Biochemist: The surface to be covered is a patch of strands and helices on a KTSC domain-containing protein from Alicyclobacillus, and the binder is a nanobody.

Target: MEGKETVLFSDYGIEIIRKRDAIYIRYDAGEIVPRFVESRITEEEFYKAIKSPQDAYEVILSIQERESNP

Starting nanobody: QVQLVESGGGSVQAGGSLRLSCVASGDTSSIELAGWFRQAPGKEREGVAALFIGVDITYYADSVKGRFTVSLDNAKNTVYLQMNSLKPEDTALYYCAAQRNSVLSDFIRGRPDYWGQGTQVTVSA

Modelled complex:
Amino acid sequence: MEGKETVLFSDYGIEIIRKRDAIYIRYDAGEIVPRFVESRITEEEFYKAIKSPQDAYEVILSIQERESNP
Amino acid sequence: QVQLVESGGGSVQAGGSLRLSCVASGDTSSIELAGWFRQAPGKEREGVAALFIGVDITYYADSVKGRFTVSLDNAKNTVYLQMNSLKPEDTALYYCAAQRNSVLSDFIRGRPDYWGQGTQVTVSA
Repeated sequence: MEGKETVLFSDYGIEIIRKRDAIYIRYDAGEIVPRFVESRITEEEFYKAIKSPQDAYEVILSIQERESNP
Repeated sequence: QVQLVESGGGSVQAGGSLRLSCVASGDTSSIELAGWFRQAPGKEREGVAALFIGVDITYYADSVKGRFTVSLDNAKNTVYLQMNSLKPEDTALYYCAAQRNSVLSDFIRGRPDYWGQGTQVTVSA
């Protein structure tokens, strides 16, 4: 189904969704004011992020590193 | 409403295998997530495995990953749990569960919409 968005996980202030054939994480990347971003993740990152708030944080850090240092 | 009926429980020796079945009936088209919980004596009920209906993603608790496989037969409205390399600590009452939304965190926190009555699995050393 084209354009369908399925929420897979919603806890710890993150939301993970499936869009078409890819998985995305939505999180607040802001320091002082909220700045919500949506980044593509792998299945391995999905399974790590849902384990705990600390694991989710580690996944977010790795995403920010790869998106900041092209 | 949805009714869930488990079967396939029993006693096996450590290292053995069992396959649990969960047949769903009623308004099954409303289900977006289905899977299995277990509760050992004196312990809290825990999510074991879940399968998203309509997307090719499964979830497993760390304690069973690599040993258990959840699957779906849509034609039979049946969710299976294949349990291999069983250990005594897998001894528990196993529940089939299903929910109308796809949110895995709701499932994991023990809040699915529908529950079966449970089927006992006993693994002897």

How do they meet?

Structural biologist: The nanobody's CDR3 loop follows the target strand from Val7 to Asp11. CDR2 touches the target's strand residues Leu8, Arg18 and Ile23, and helical Phe46, Tyr47 and Ile50. Numbering is sequential along each chain. All structures and outcomes here are computed, not measured. Each mutant is built on, and compared with, the best design so far, the incumbent.

Biochemist: What about Phe52→Leu with Leu104→Trp? The nanobody's Phe52 rests on the target's Leu8, and its Leu104 pairs with that residue backbone to backbone.

Structural biologist: The mutant scores far below the starting design, with no reliable docking. Tryptophan may crowd the backbone pairing, but either mutation could be responsible.

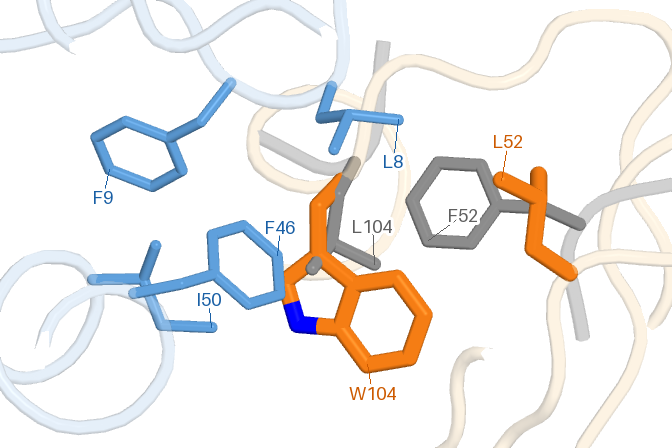
Leu104→Trp and Phe52→Leu near target Leu8, Phe9, Phe46 and Ile50, with old side chains gray, new ones orange and target residues blue. Dashes in these pictures mark polar contacts in a single prediction; a bond that most other predictions lack is treated as absent in the text.

Biochemist: And Val55→Leu with Val103→Ile? Val55 lies against the target's Arg18, and Val103 against its Val7 and Phe9.

Structural biologist: This pair is predicted to bind better and becomes the incumbent. Ile103 keeps the same partners, perhaps filling the space more fully, while Leu55 only grazes the target's Thr6 and Leu8. The nanobody's framework Lys65 also moves clear of the target's like-charged Lys51. Neither mutation can take sole credit.

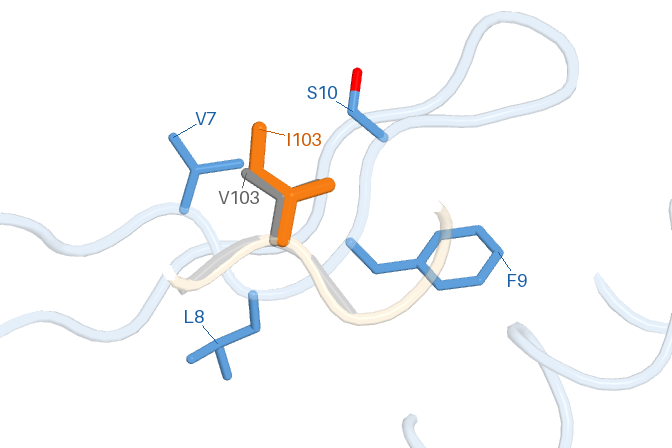
Val103→Ile beside target Val7, Leu8, Phe9 and Ser10.

Biochemist: Take Gly54→Asp with Ser102→Gly. Gly54 has no regular partner, while Ser102 hydrogen-bonds to the backbone of the target's Val7.

Structural biologist: They are predicted to destabilize the complex severely, leaving its arrangement uncertain. Glycine lacks serine's hydroxyl, and aspartate may restrict the shape of CDR2.

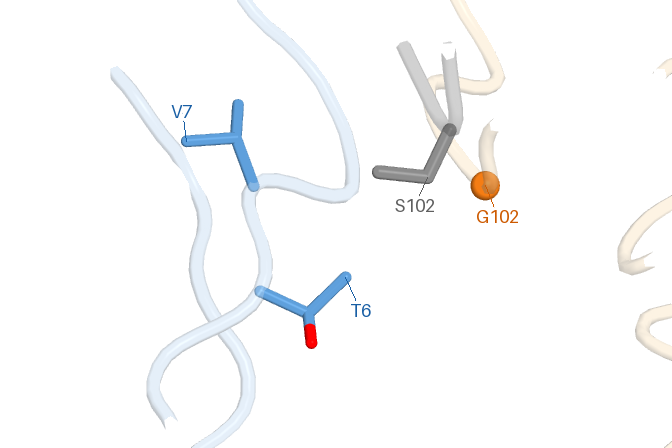
Ser102→Gly beside target Thr6 and Val7.

Biochemist: Suppose Ser102→Ala comes with Asn101→Asp, at a position without lasting target contact?

Structural biologist: That scores below the incumbent. Asp101 finds no partner, Ala102 merely brushes the target's Thr6, Val7 and Leu8, and the nanobody's Ile103 leaves the target's Phe9. Losing the hydroxyl may let the loop shift.

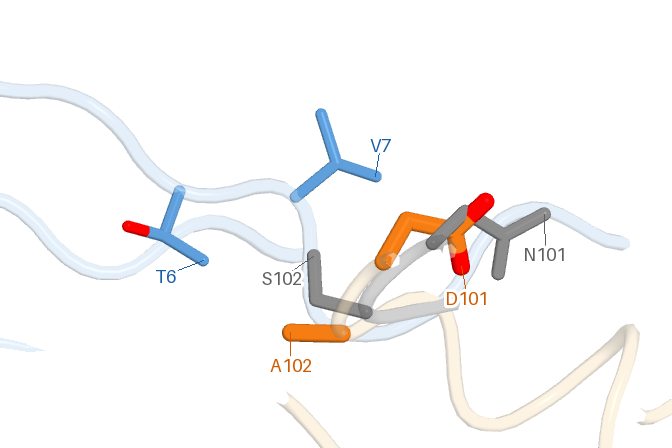
Ser102→Ala and Asn101→Asp near target Thr6 and Val7.

Biochemist: What does Ile57→Met do? In the incumbent, Ile57 sits against the target's Leu8, Arg18 and Phe46.

Structural biologist: It is predicted to stabilize the complex and is carried forward. Methionine touches the same residues, and the nanobody's Leu55 now leans on Arg18, although its Lys65 is back near the target's Lys51. A flexible, unbranched chain probably fits this largely hydrophobic site more comfortably.

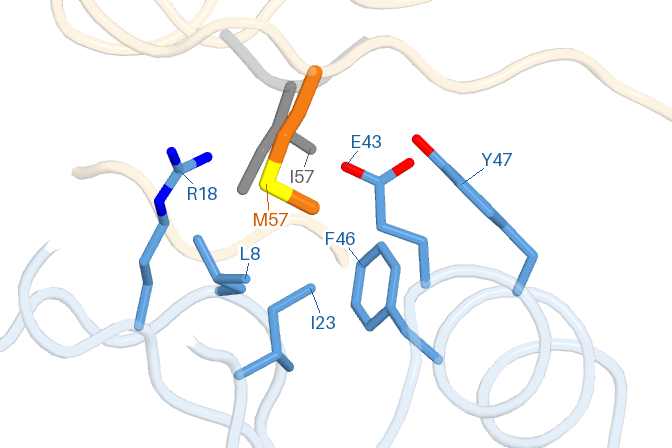
Ile57→Met among target Leu8, Arg18, Ile23 and Phe46.

Biochemist: How about Ile108→Gln, where the isoleucine has no consistent target contact?

Structural biologist: It scores about level with the incumbent, which stays. Glutamine just skims the target's Phe9 and Ile50, suggesting a peripheral position.

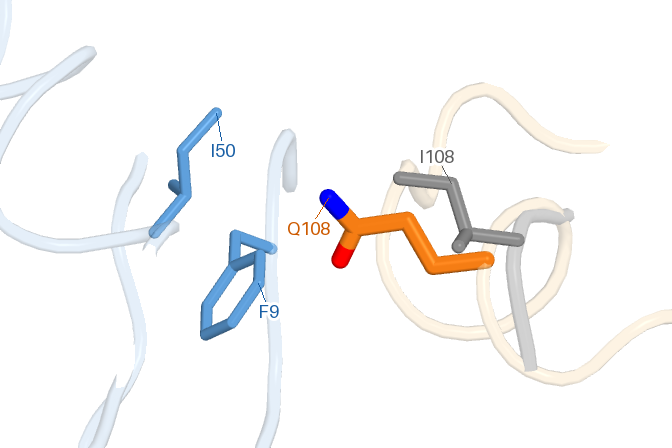
Ile108→Gln near target Phe9 and Ile50.

Biochemist: Consider Ser102→Gly with Arg109→Lys. Ser102 still bonds to the target's Val7. Arg109 forms a salt bridge with the target's Asp11, and both hydrogen-bonds to and rests on its Tyr12.

Structural biologist: The mutant is predicted to bind worse. Lysine keeps the salt bridge but loses Tyr12, and Gly102 hardly reaches the target's Val7 and Leu8. Either loss might matter. Since this mutant still docks, Gly54→Asp may have contributed to the earlier collapse.

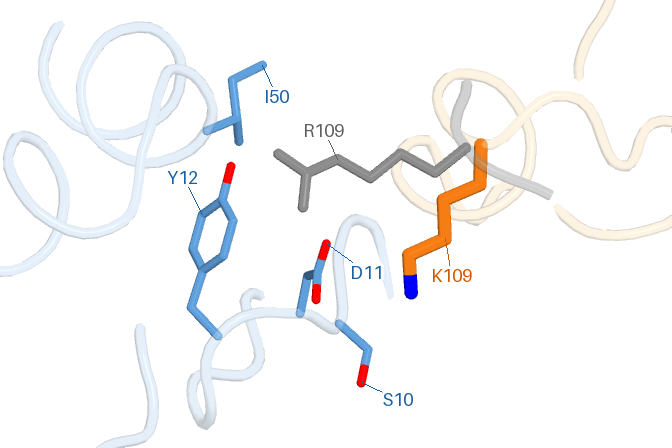
Arg109→Lys near target Ser10, Asp11 and Tyr12.

Biochemist: And Phe52→Ile with Thr58→Ala? Phe52 covers the target's Leu8, and Thr58 makes a backbone hydrogen bond to its Tyr47.

Structural biologist: Together they score below the incumbent. Ala58 retains that bond, and the nanobody's Arg109 gains one to the target's Ser10 backbone, but Ile52 scarcely meets Leu8. Branched isoleucine may fit poorly there, though losing threonine's side chain could also matter.

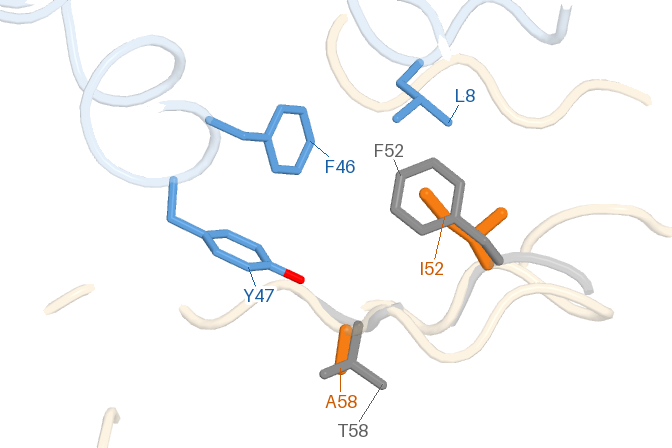
Phe52→Ile and Thr58→Ala near target Leu8, Phe46 and Tyr47.

Biochemist: What of Met57→Tyr with Arg109→Tyr? The old residues engage the target's Leu8, Arg18 and Phe46, and its Asp11 and Tyr12, respectively.

Structural biologist: Predicted binding is worse. Yet Tyr57 adds the target's Ile23 and Glu43 and hydrogen-bonds to Arg18, while the nanobody's Phe52 reaches Phe46. Tyr109 trades arginine's partners for the target's Phe9 and a hydrogen bond to the Ile50 backbone. The rings may fit awkwardly, but the contacts don't settle it.

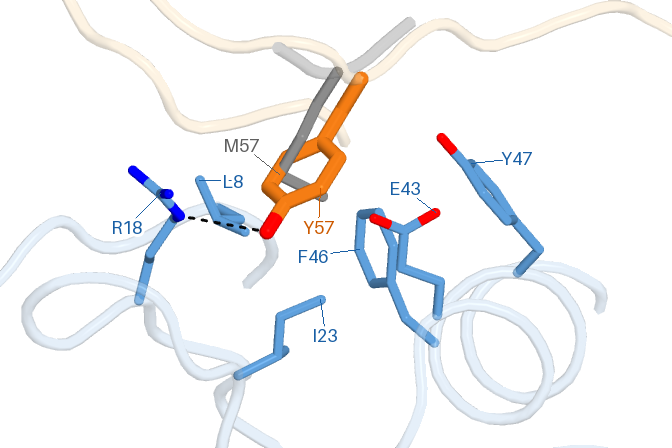
Met57→Tyr among target Leu8, Arg18, Ile23, Glu43 and Phe46.

Biochemist: How do Phe52→Tyr and Leu104→Tyr fare, at the positions holding the target's Leu8 by packing and backbone pairing?

Structural biologist: They score far below the incumbent. Tyr52 keeps Leu8 and hydrogen-bonds to its backbone, while Tyr104 keeps the pairing and meets the target's Phe9 and Ile50. The nanobody's Asp62 even forms a salt bridge with the target's Lys51. These contacts don't explain the drop, though both mutants with a ring at 104 do badly, hinting at crowding.

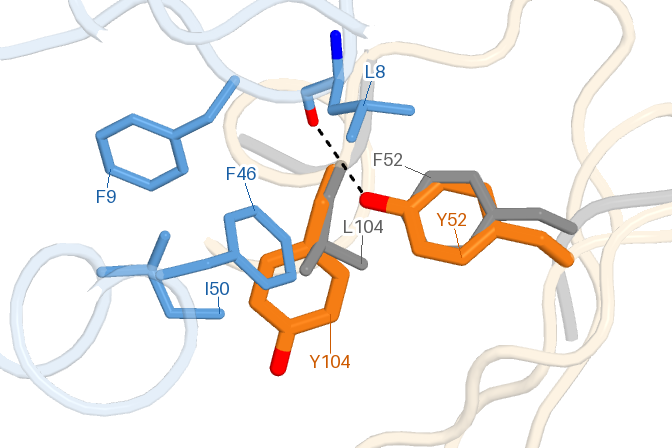
Leu104→Tyr and Phe52→Tyr near target Leu8, Phe9, Phe46 and Ile50.

Biochemist: Take Tyr59→Leu with Ser105→Val. Tyr59 lies on the target's Ile50, while Ser105 touches its Phe9 and hydrogen-bonds to its Ser10 backbone.

Structural biologist: Predicted binding is much worse, and no convincing complex emerges. Valine has no hydroxyl to offer the strand, and leucine lacks tyrosine's broad face, so both may contribute.

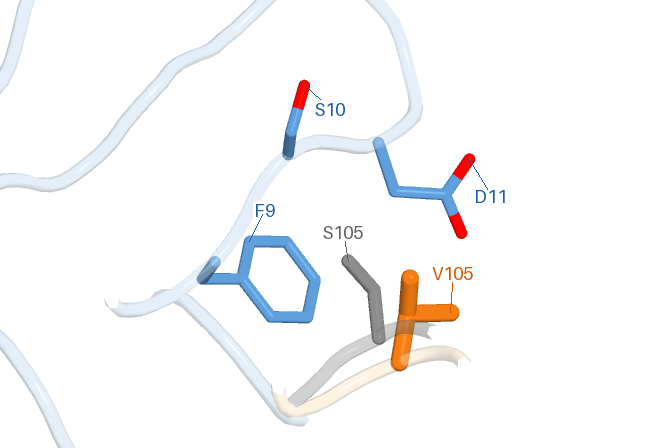
Ser105→Val beside target Phe9, Ser10 and Asp11.

Biochemist: What about the reversion Leu55→Val with Met57→Leu? Both old residues touch the target's Arg18, and Met57 also its Leu8 and Phe46.

Structural biologist: The pair is predicted to destabilize the complex. Val55 keeps Arg18, but Leu57 leaves it and Leu8, lying against the target's Ile23, Glu43, Phe46 and Tyr47. The nanobody's Phe52 picks up Phe46. Leucine may span the strands and helix less well than methionine.

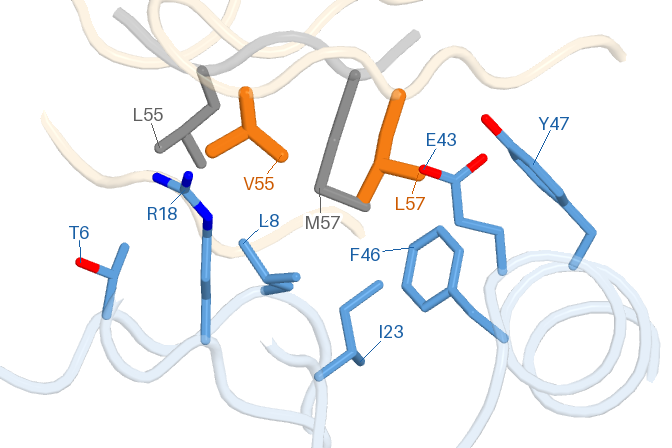
Met57→Leu and Leu55→Val near target Leu8, Arg18, Ile23 and Phe46.

Biochemist: And Tyr59→Met with Ser102→Phe, at the contacts with the target's Ile50 and Val7 backbone?

Structural biologist: The mutant scores far below the incumbent and has no trustworthy placement. Phenylalanine may be too bulky beside the strand. Both replacements of Tyr59 also accompany uncertain docking, though neither comes alone.

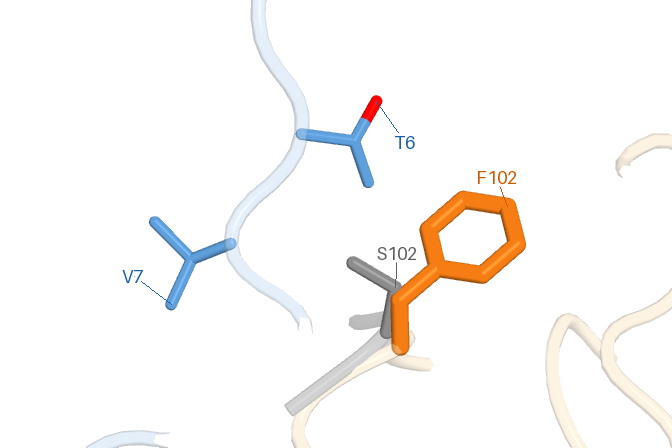
Ser102→Phe beside target Thr6 and Val7.

Biochemist: Suppose we pair Phe52→Met, over the target's Leu8, with Ile103→Leu, over its Val7 and Phe9?

Structural biologist: Predicted binding is essentially unchanged, so the incumbent stays. Leu103 keeps both partners, while Met52 only grazes Leu8. The nanobody's Leu55 loses Arg18 and its Ser102 loses the Val7 bond, but its Asp62 bridges to Lys51 and its Leu104 reaches Phe46. Gains and losses may cancel.

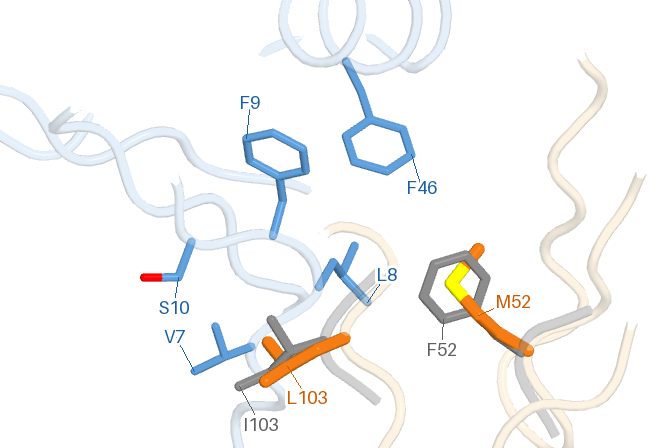
Ile103→Leu and Phe52→Met near target Val7, Leu8, Phe9 and Phe46.

Biochemist: What happens with Met57→Asp and Arg109→Leu? Met57 nestles among the target's Leu8, Arg18 and Phe46, and Arg109 holds its Asp11 and Tyr12.

Structural biologist: A large destabilization is predicted, with no dependable docking. Burying a carboxylate among hydrophobic side chains is a plausible cause, though the mutations aren't separated.

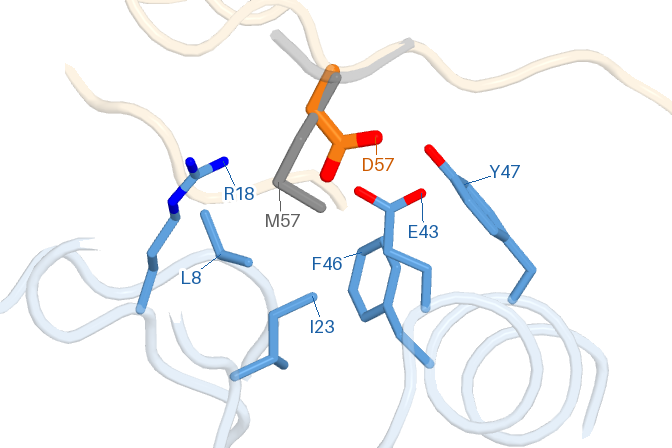
Met57→Asp, laid onto the incumbent's pose, among target Leu8, Arg18, Ile23 and Phe46.

Biochemist: And Leu104→Ile with Arg109→Ala? Leu104 pairs with the target's Leu8 backbone, and Arg109 again has Asp11 and Tyr12.

Structural biologist: This scores above the incumbent and replaces it. Ile104 keeps the pairing and packs against the target's Phe9 and Ile50, while the nanobody's Phe52 gains Phe46. Ala109 has no stable contact, and the nanobody's Ser102 loses its Val7 bond, so neither that bond nor the salt bridge is indispensable. Isoleucine favors strand conformations and may add packing without an aromatic ring's bulk, though alanine could share the credit.

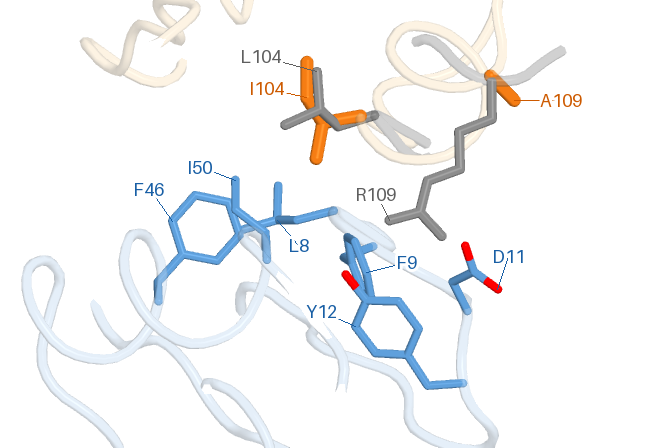
Leu104→Ile and Arg109→Ala near target Leu8, Phe9, Asp11, Tyr12 and Ile50.

Biochemist: What about Met57→Phe? Met57 now touches the target's Leu8, Arg18, Ile23 and Phe46.

Structural biologist: It is predicted to bind worse. Phe57 keeps Leu8 and Ile23 and adds the target's Glu43, but loses Arg18 and Phe46. The nanobody's Phe52 also loses Phe46, and its Leu55 loses a backbone hydrogen bond to Arg18. A rigid ring probably disturbs packing that methionine accommodates.

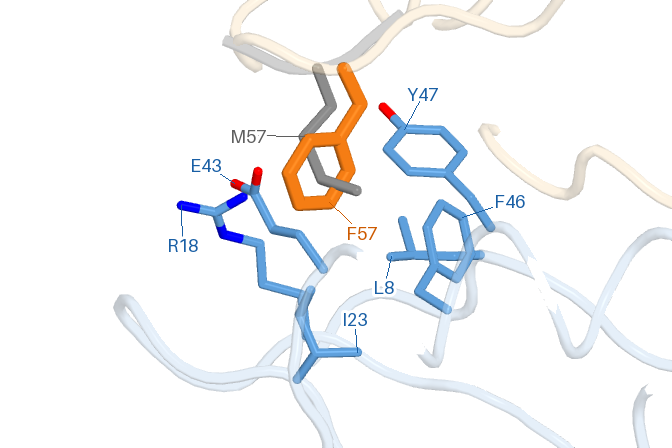
Met57→Phe among target Leu8, Arg18, Ile23, Glu43 and Phe46.

Biochemist: Which design is best overall?

Structural biologist: The one carrying Val55→Leu, Ile57→Met, Val103→Ile, Leu104→Ile and Arg109→Ala. It scores far above the start, with a confidently predicted interface.

Its sequence: QVQLVESGGGSVQAGGSLRLSCVASGDTSSIELAGWFRQAPGKEREGVAALFIGLDMTYYADSVKGRFTVSLDNAKNTVYLQMNSLKPEDTALYYCAAQRNSIISDFIAGRPDYWGQGTQVTVSA

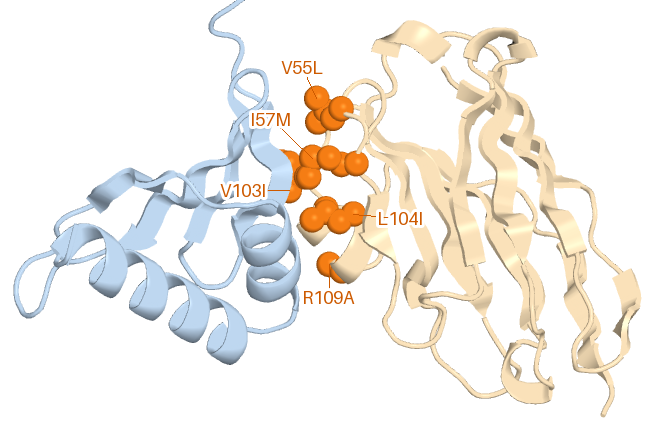
The whole final complex, with the target pale blue, the nanobody pale orange and side chains differing from the start as orange spheres.

Biochemist: So what does this target want?

Structural biologist: The predictions favor hydrophobic packing around a backbone pairing with the target's Leu8. In CDR3, that means Ile103 over the target's Val7 and Phe9, Ile104 against its Phe9 and Ile50, and small, polar Ser105 bonding to its Ser10 backbone. Ser102 is prudent to keep, while alanine suffices at 109 alongside Ile104.

In CDR2, the clearest preference is flexible Met57 among the target's Leu8, Arg18, Ile23 and Phe46. Around it, the favored design has Phe52 on the target's Leu8 and Phe46, Leu55 on Arg18, the Thr58 backbone bonded to Tyr47, and Tyr59 on Ile50.

The predictions argue against phenylalanine at nanobody position 57. Less certainly, because those mutations come in pairs, they discourage aspartate at 54 or 57, tyrosine or leucine at 57, rings at 102 or 104, and replacing Tyr59 or Ser105. Fit appears to matter more than simply adding contacts.